Q: The target is an ATP-binding protein from Micrococcaceae.

Target sequence: MTEMVARRGYRGESVPEAIEAVHTELDSLWEDADFVPEMDRMTFTTAVIEAASNIVQHAEPVAEAPVELGVDISVWSTRLVARVTAFNAKEPFASPPETGLPDDDSESGRGLALIEALVTTVTFERQDATNTWILTRNSTSAA

Starting minibinder: PDLSGFSEDEQIFFYVFMIRYEDYIREKAKGNHSEGMRKLLKEEEKLLRKMKPFLIKVFKRAAENQ

Structure prediction before any mutation:
Amino acid sequence: MTEMVARRGYRGESVPEAIEAVHTELDSLWEDADFVPEMDRMTFTTAVIEAASNIVQHAEPVAEAPVELGVDISVWSTRLVARVTAFNAKEPFASPPETGLPDDDSESGRGLALIEALVTTVTFERQDATNTWILTRNSTSAA
Amino acid sequence: PDLSGFSEDEQIFFYVFMIRYEDYIREKAKGNHSEGMRKLLKEEEKLLRKMKPFLIKVFKRAAENQ
């Protein structure tokens, strides 16, 4: 039976200051789950921050209200899971930059590739005006 | 550099660090950033500063094993 060992979260406006808050929540999470190997902590932290930063940099609001960022990070006995969510946001790949290169979505495309290199799976879900990236990294600490 | 003496996870982490560092340098060199972009670059610098000491530790461990 798989049990959740620790969980931390953040919800706020999608602004650069949110990234510092997410770092703080991750640091606190690792204090709560100190059995996680340092490589896994650093690697997952990097992936979560990349995903959150992509939202802050690129997410565009659907309604006349700010995009909000949600990050829900949980440590399980055999894996690390994060749900990184943009609320009130347009579809991430439907709005290329007006002045950017048509074939090279430099930050969005490369950022996803970096995340995929750091975690076991990345899943994207969109419902209404909410985009959610679900990151899962299998942890070696339970083996 | 020759990373054959490192685990797959260590090699991937190093590669990600190098890509992010190059992207950071390239973006910073553009100059004339908005306030929002300046703050994001500061947060990226913080992340890179966390990653670098870990990499140094990994390299030191590898050197001691030789």

A: All structures and binding outcomes discussed here are computed predictions, not measurements.

Q: What does L40P, in the binder's second helix, do?

A: It is predicted to be damaging. Leu40 rests against the target's Pro16, Val56 and Gln57, whereas the proline design cannot be placed reliably on the target. Proline lacks the backbone NH that a helix uses for hydrogen bonding, so it probably distorts the helix as well as removing leucine's nonpolar bulk.

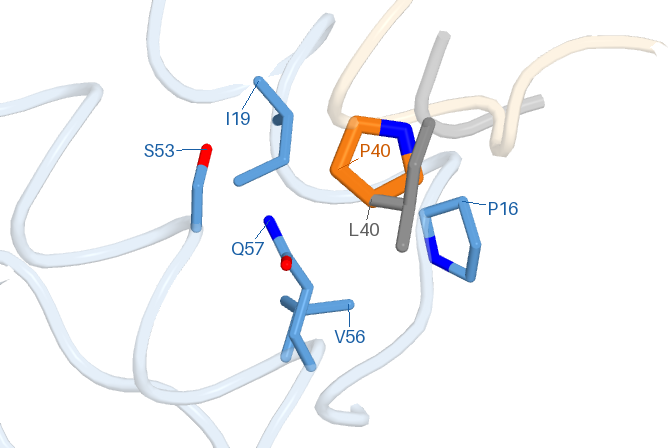
L40P near the target's Pro16, Val56 and Gln57, with the old side chain gray, the new one orange and target residues blue. Each close-up shows one of several predicted models, with close polar atoms joined by dashes; only those that persist from model to model count as bonds in the text.

Q: How does D9H, in the first helix, fare?

A: This design is predicted to bind more weakly. Asp9 touches the target's Met39 and forms a salt bridge with its Arg137, despite lying near its negative Asp40. With histidine, the binding mode becomes uncertain. The salt bridge may be worth more than any relief from repulsion.

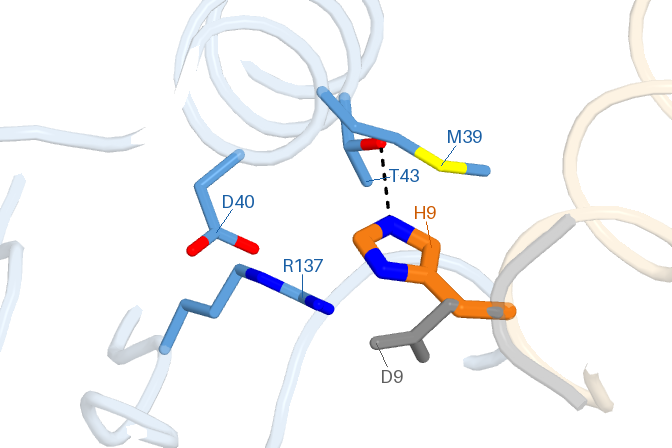
D9H with the target's Met39, Asp40 and Arg137.

Q: And D9W at the same position?

A: Tryptophan is expected to reduce affinity too, and no clear arrangement of the complex emerges. It offers more nonpolar surface but cannot replace the charge pairing with the target's Arg137, a likely problem for both replacements. The starting design remains the baseline.

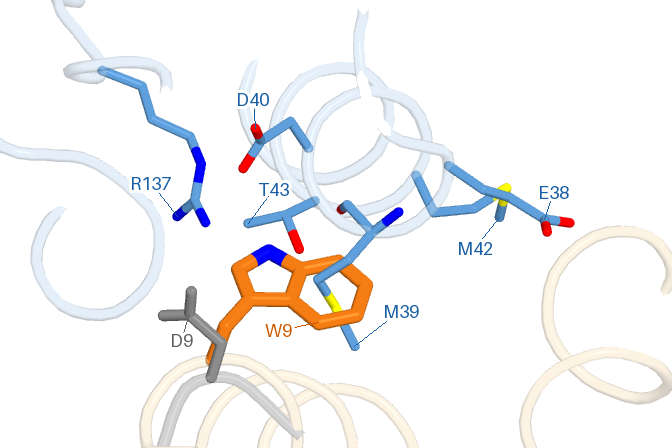
D9W laid onto the earlier design's pose, with the target's Met39, Asp40 and Arg137.

Q: What about K50R in the second helix?

A: It is expected to enhance affinity and joins the baseline. Lys50 makes a hydrogen bond to the target's His23 and a salt bridge with its Asp27. Arg50 keeps the bridge and lies against that histidine. Its broad, flat charged group may suit this spot, though the contacts differ little.

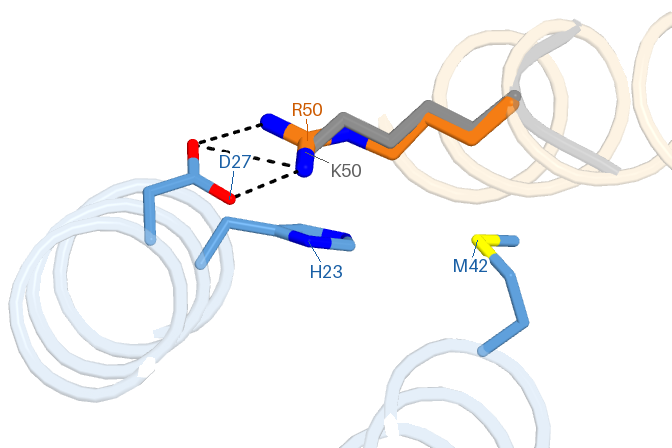
K50R beside the target's His23, Asp27 and Met42.

Q: What happens with R50D?

A: The result is expected to be a weaker binder, so Arg50 stays. Aspartate loses the contacts with the target's His23 and Asp27 and only grazes its Met42. The binder shifts, separating its Asp9, Lys39 and Lys46 from the target's Met39, Pro16 and Glu20, respectively. A short, negative side chain seems poorly matched to an acidic partner.

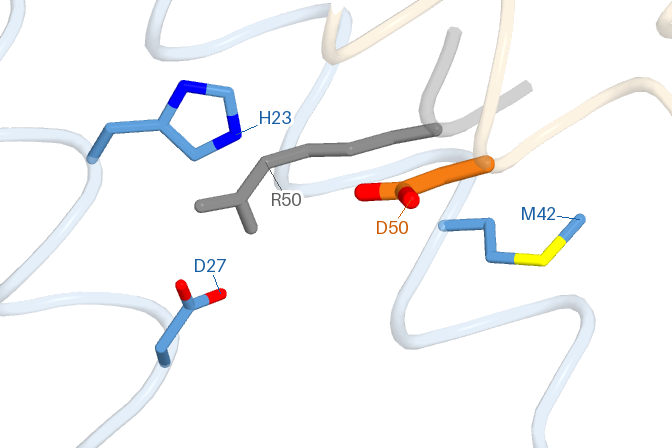
R50D with the target's His23, Asp27 and Met42.

Q: Farther along that helix, what does F54N do?

A: It is predicted to be highly deleterious. Phe54 sits against the target's Glu38, Met39 and Met42, and with asparagine there is no dependable placement of the binder. Flexible methionine side chains fit well around aromatic rings, and a small polar amide probably cannot supply that surface.

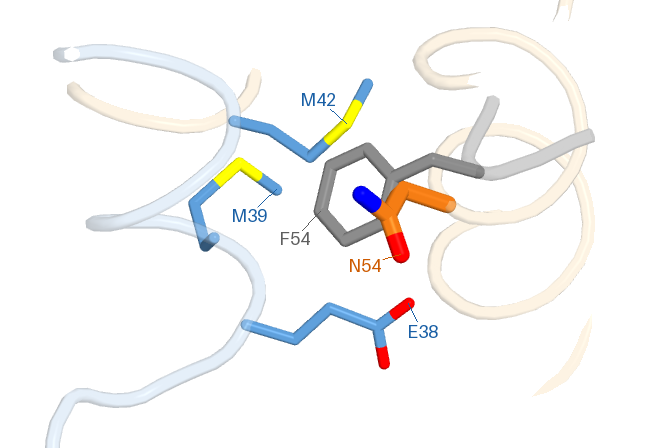
F54N with the target's Glu38, Met39 and Met42.

Q: How about E22K in the first helix?

A: The design is predicted to bind more weakly. Glu22 has no consistent partner on the target. Lys22 reaches the target's His23, but with the binder docked differently, so the new contact may come at the expense of the original fit.

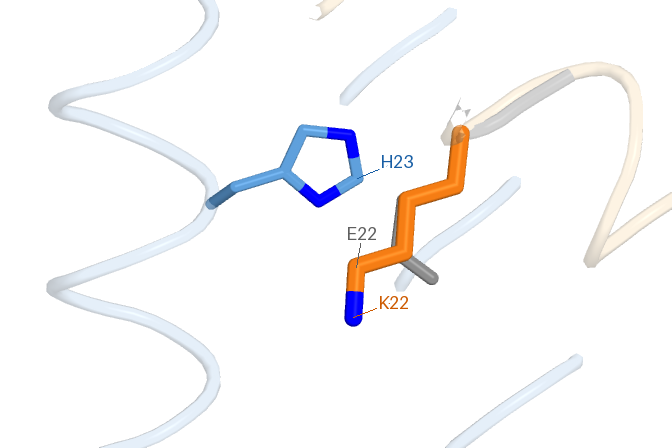
E22K and the target's His23, with the old binder laid onto the new pose.

Q: What is the effect of F54K?

A: It is expected to reduce affinity sharply, and the binder's position becomes uncertain. Lysine could in principle pair with the target's Glu38, but that apparently cannot make up for removing the ring from the target's Met39 and Met42.

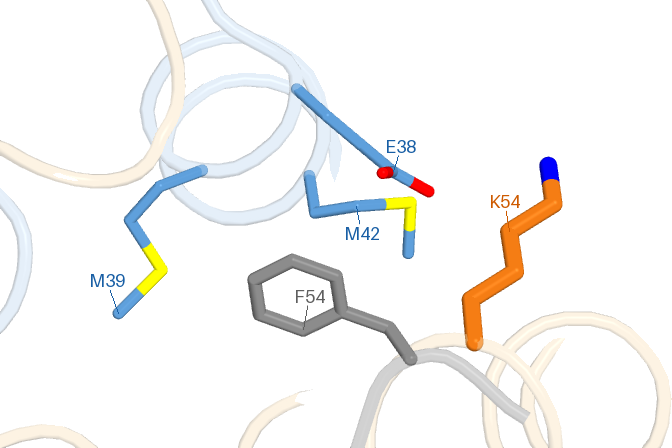
F54K laid onto the earlier design's pose, with the target's Glu38, Met39 and Met42.

Q: And D23W, in the first helix?

A: This change is predicted to be deleterious. Asp23 forms a salt bridge with the target's Arg110. Trp23 finds no lasting contact, and the binder adopts another orientation, suggesting that the charge pair helps to position this helix.

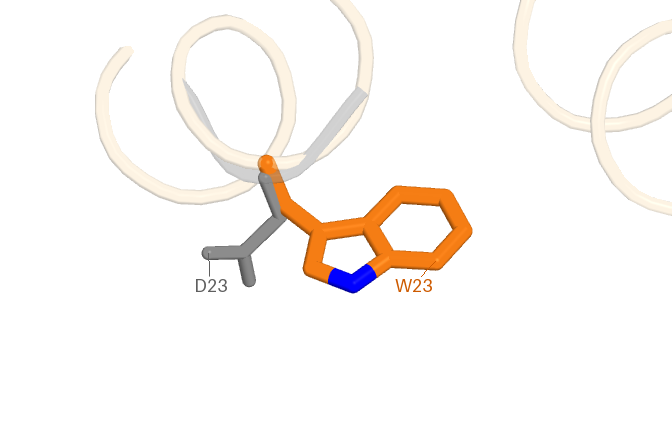
D23W, with the old binder laid onto the new pose.

Q: How does V16I compare with the baseline?

A: It is predicted to be neutral and is not carried forward. Either side chain reaches from the first helix to the target's Leu114 and Leu118, so this nonpolar patch seems to have room for an extra carbon. Elsewhere, the binder's Met51 gains contact with the target's Met42, and the binder's Arg26 is no longer near the target's Arg110, without a net benefit.

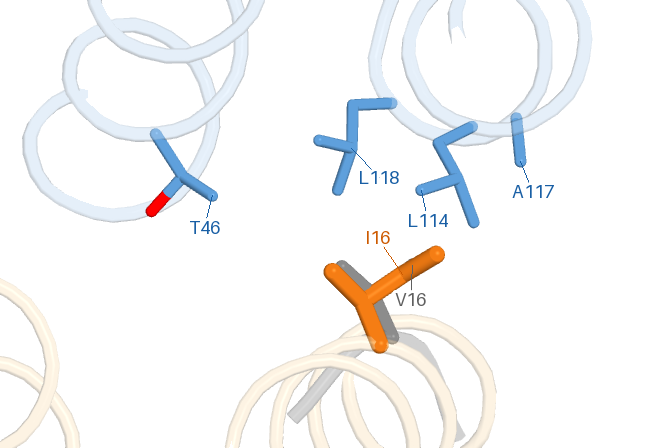
V16I among the target's Thr46, Leu114, Ala117 and Leu118.

Q: What about I12L, one turn earlier?

A: That design is expected to be a much weaker binder. Ile12 leans on the target's Ala117, while the leucine version has no well-defined binding mode. The side chains are the same size but branch at different carbons, so exact shape may matter here. The contacts alone do not explain so large an effect.

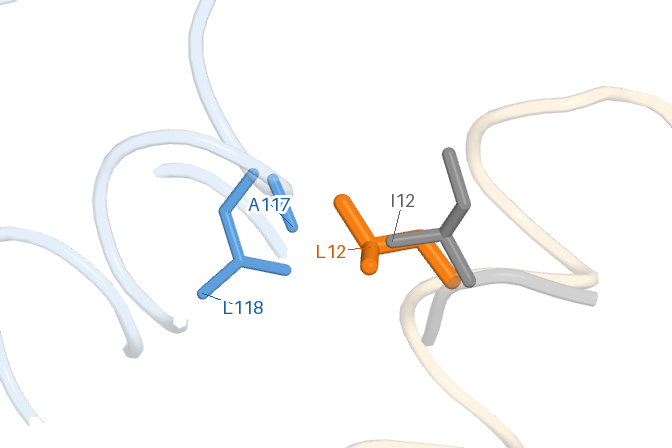
I12L laid onto the earlier design's pose, with the target's Ala117 and Leu118.

Q: What does F14Y, also in the first helix, do?

A: The design is predicted to bind far more tightly and becomes the baseline, now carrying K50R and F14Y. Neither Phe14 nor Tyr14 touches the target consistently, so the contacts leave the gain unexplained. The added hydroxyl might favor the binder's own fold or suit a partly exposed site, but that is conjecture.

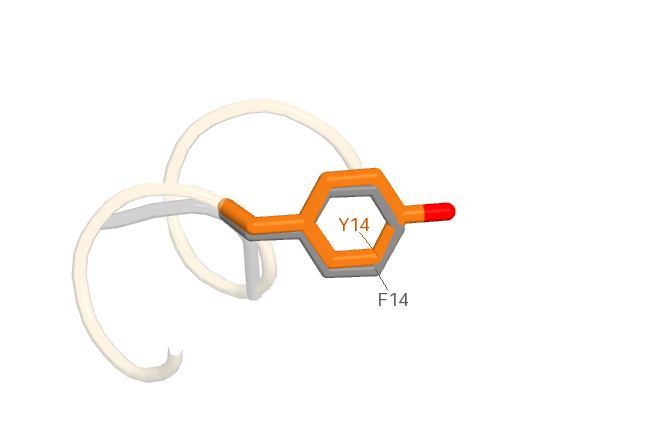
F14Y on the binder, with no target residue close enough to draw.

Q: How does F54N fare with Tyr14 in place?

A: It is again predicted to be severely damaging. Asn54 keeps none of the ring's contacts with the target's Glu38, Met39 and Met42, and the binder shifts. Its Arg20, Met37 and Leu40 now meet the target's Thr46, Ile49 and His23, respectively, while its Asp9, Ile19 and Lys39 leave the target's Met39, Arg110 and Pro16. The new contacts apparently do not compensate.

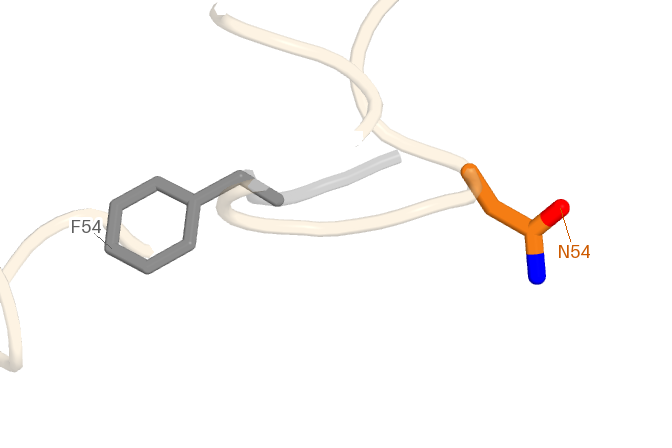
F54N, with the old binder laid onto the new pose.

Q: What happens with E43H in the second helix?

A: Histidine is expected to reduce affinity. Glu43 lies against the target's Ile19 and Glu20, bringing negative charges together. His43 keeps those contacts, removes the like-charge pairing and adds a hydrogen bond to the backbone of the target's Pro16. This looks favorable, so the contacts do not account for the outcome. Perhaps the rigid ring fits awkwardly.

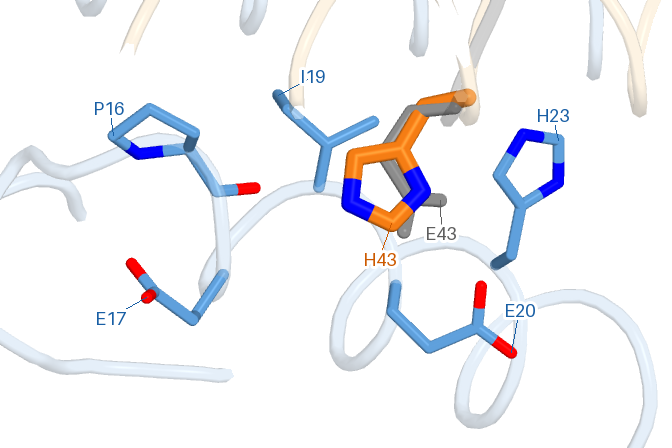
E43H with the target's Pro16, Ile19 and Glu20.

Q: And F54Y?

A: This design is predicted to bind much more weakly. Tyr54 still touches the target's Glu38 and Met39 but loses its Met42. The binder's Asp9 also leaves the target's Met39, while the binder's Arg20 gains the target's Thr46. Together with asparagine and lysine, tyrosine suggests that this site disfavors polar groups, even on an aromatic ring.

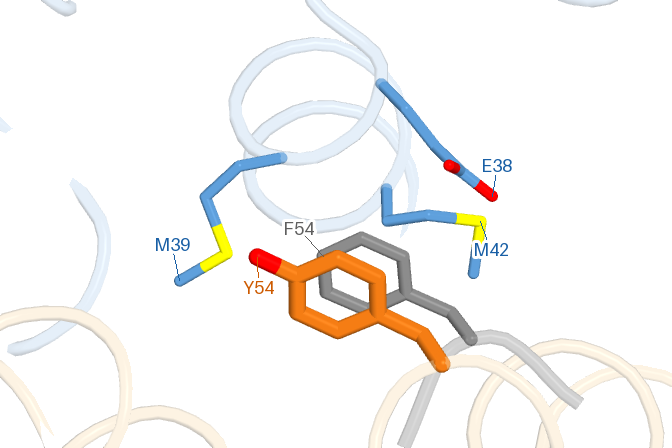
F54Y beside the target's Glu38, Met39 and Met42.

Q: What is the outcome of F13D in the first helix?

A: It is predicted to be strongly deleterious. Phe13 nestles against the target's Met39, Met42 and Thr43, sharing the methionines with the binder's Phe54. The aspartate design has no trustworthy docked position, probably because it removes a large nonpolar surface and puts a charge where shedding water is costly.

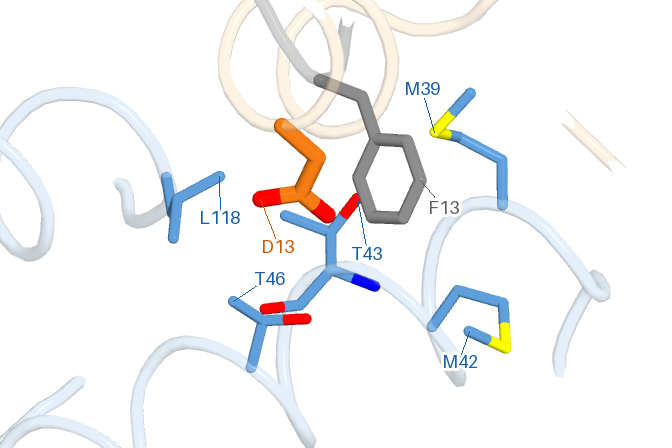
F13D laid onto the earlier design's pose, with the target's Met39, Met42 and Thr43.

Q: How about E43Q?

A: Glutamine is predicted to be beneficial and enters the baseline. Gln43 retains the contacts with the target's Ile19 and Glu20, although the binder's Ile19 and Leu47 lose touch with the target's Arg110 and Thr46, respectively. Histidine also removes the negative charge, so glutamine's advantage plausibly lies in easing repulsion while preserving glutamate's shape.

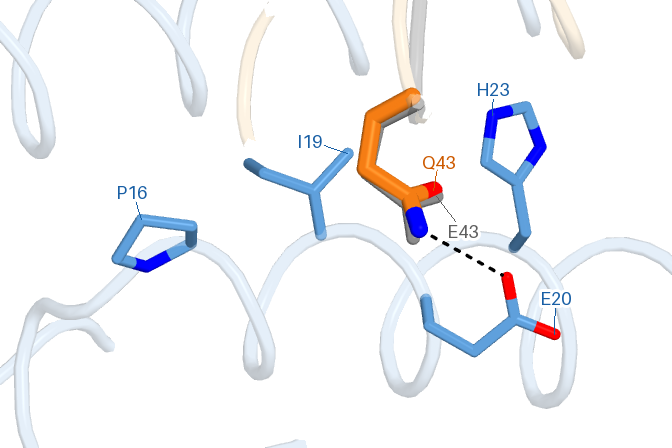
E43Q with the target's Pro16, Ile19, Glu20 and His23.

Q: What does the reversal R50K do on this baseline?

A: It is predicted to be tolerated, with no clear gain, so Arg50 stays. Both residues touch and hydrogen bond to the target's His23 and pair with its Asp27. With lysine, the binder's Lys46 and Leu47 also reach that histidine, and Leu47 regains the target's Thr46. Arginine's earlier advantage seems to depend on the surrounding sequence, with positive charge the more consistent preference.

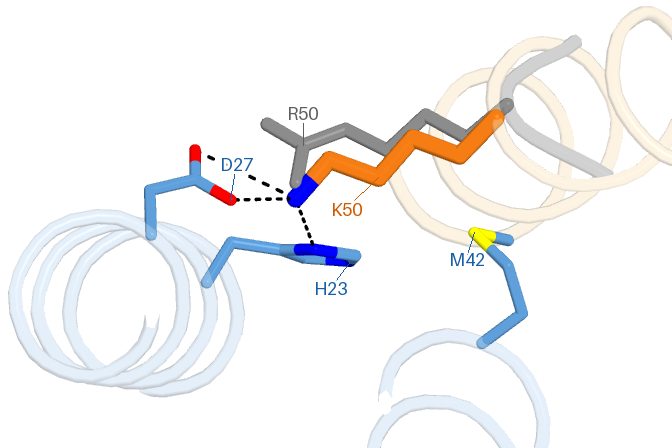
R50K beside the target's His23, Asp27 and Met42.

Q: What about Y15G in the first helix?

A: The design is predicted to bind about as tightly as the baseline, which keeps Tyr15. Neither residue has a regular target partner, and the only contact gained is between the binder's Leu47 and the target's Thr46. Glycine often destabilizes helices, but no penalty is apparent here.

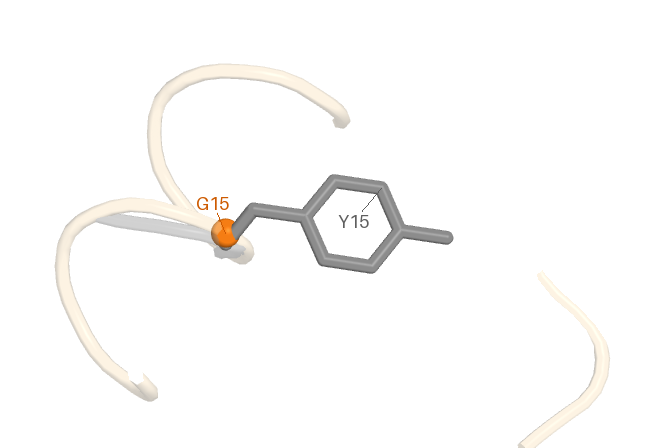
Y15G on the binder, with no target residue close enough to draw.

Q: Which design is best overall?

A: The one combining F14Y, E43Q and K50R. It is expected to be a much stronger binder than the starting design, and its interface is predicted with confidence.

Final sequence: PDLSGFSEDEQIFYYVFMIRYEDYIREKAKGNHSEGMRKLLKQEEKLLRRMKPFLIKVFKRAAENQ

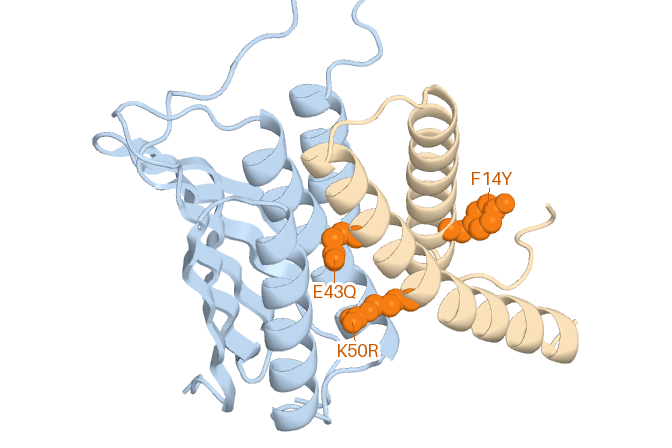
The final complex, with the target pale blue, the binder pale orange and the side chains changed by F14Y, E43Q and K50R as orange spheres.

Q: What does this target want from a binder?

A: The predictions favor a nonpolar center, with the binder's Phe13 and Phe54 against the target's Met39 and Met42. Alongside, they favor the binder's Ile12 at the target's Ala117, valine or isoleucine at position 16 by the target's Leu118, and the binder's Leu40 by the target's Pro16.

Around that center, they favor complementary charges: aspartate at binder positions 9 and 23 for the target's Arg137 and Arg110, and arginine or lysine at 50 for its Asp27. Glutamine is preferred at 43, beside the target's Glu20, and tyrosine at 14, despite its lack of a regular target contact.

The changes predicted to cost most are polar groups at 54, aspartate at 13 and even leucine at 12. The predictions also argue against proline at 40, histidine at 43, lysine at 22 and breaking the salt bridges at 9, 23 or 50.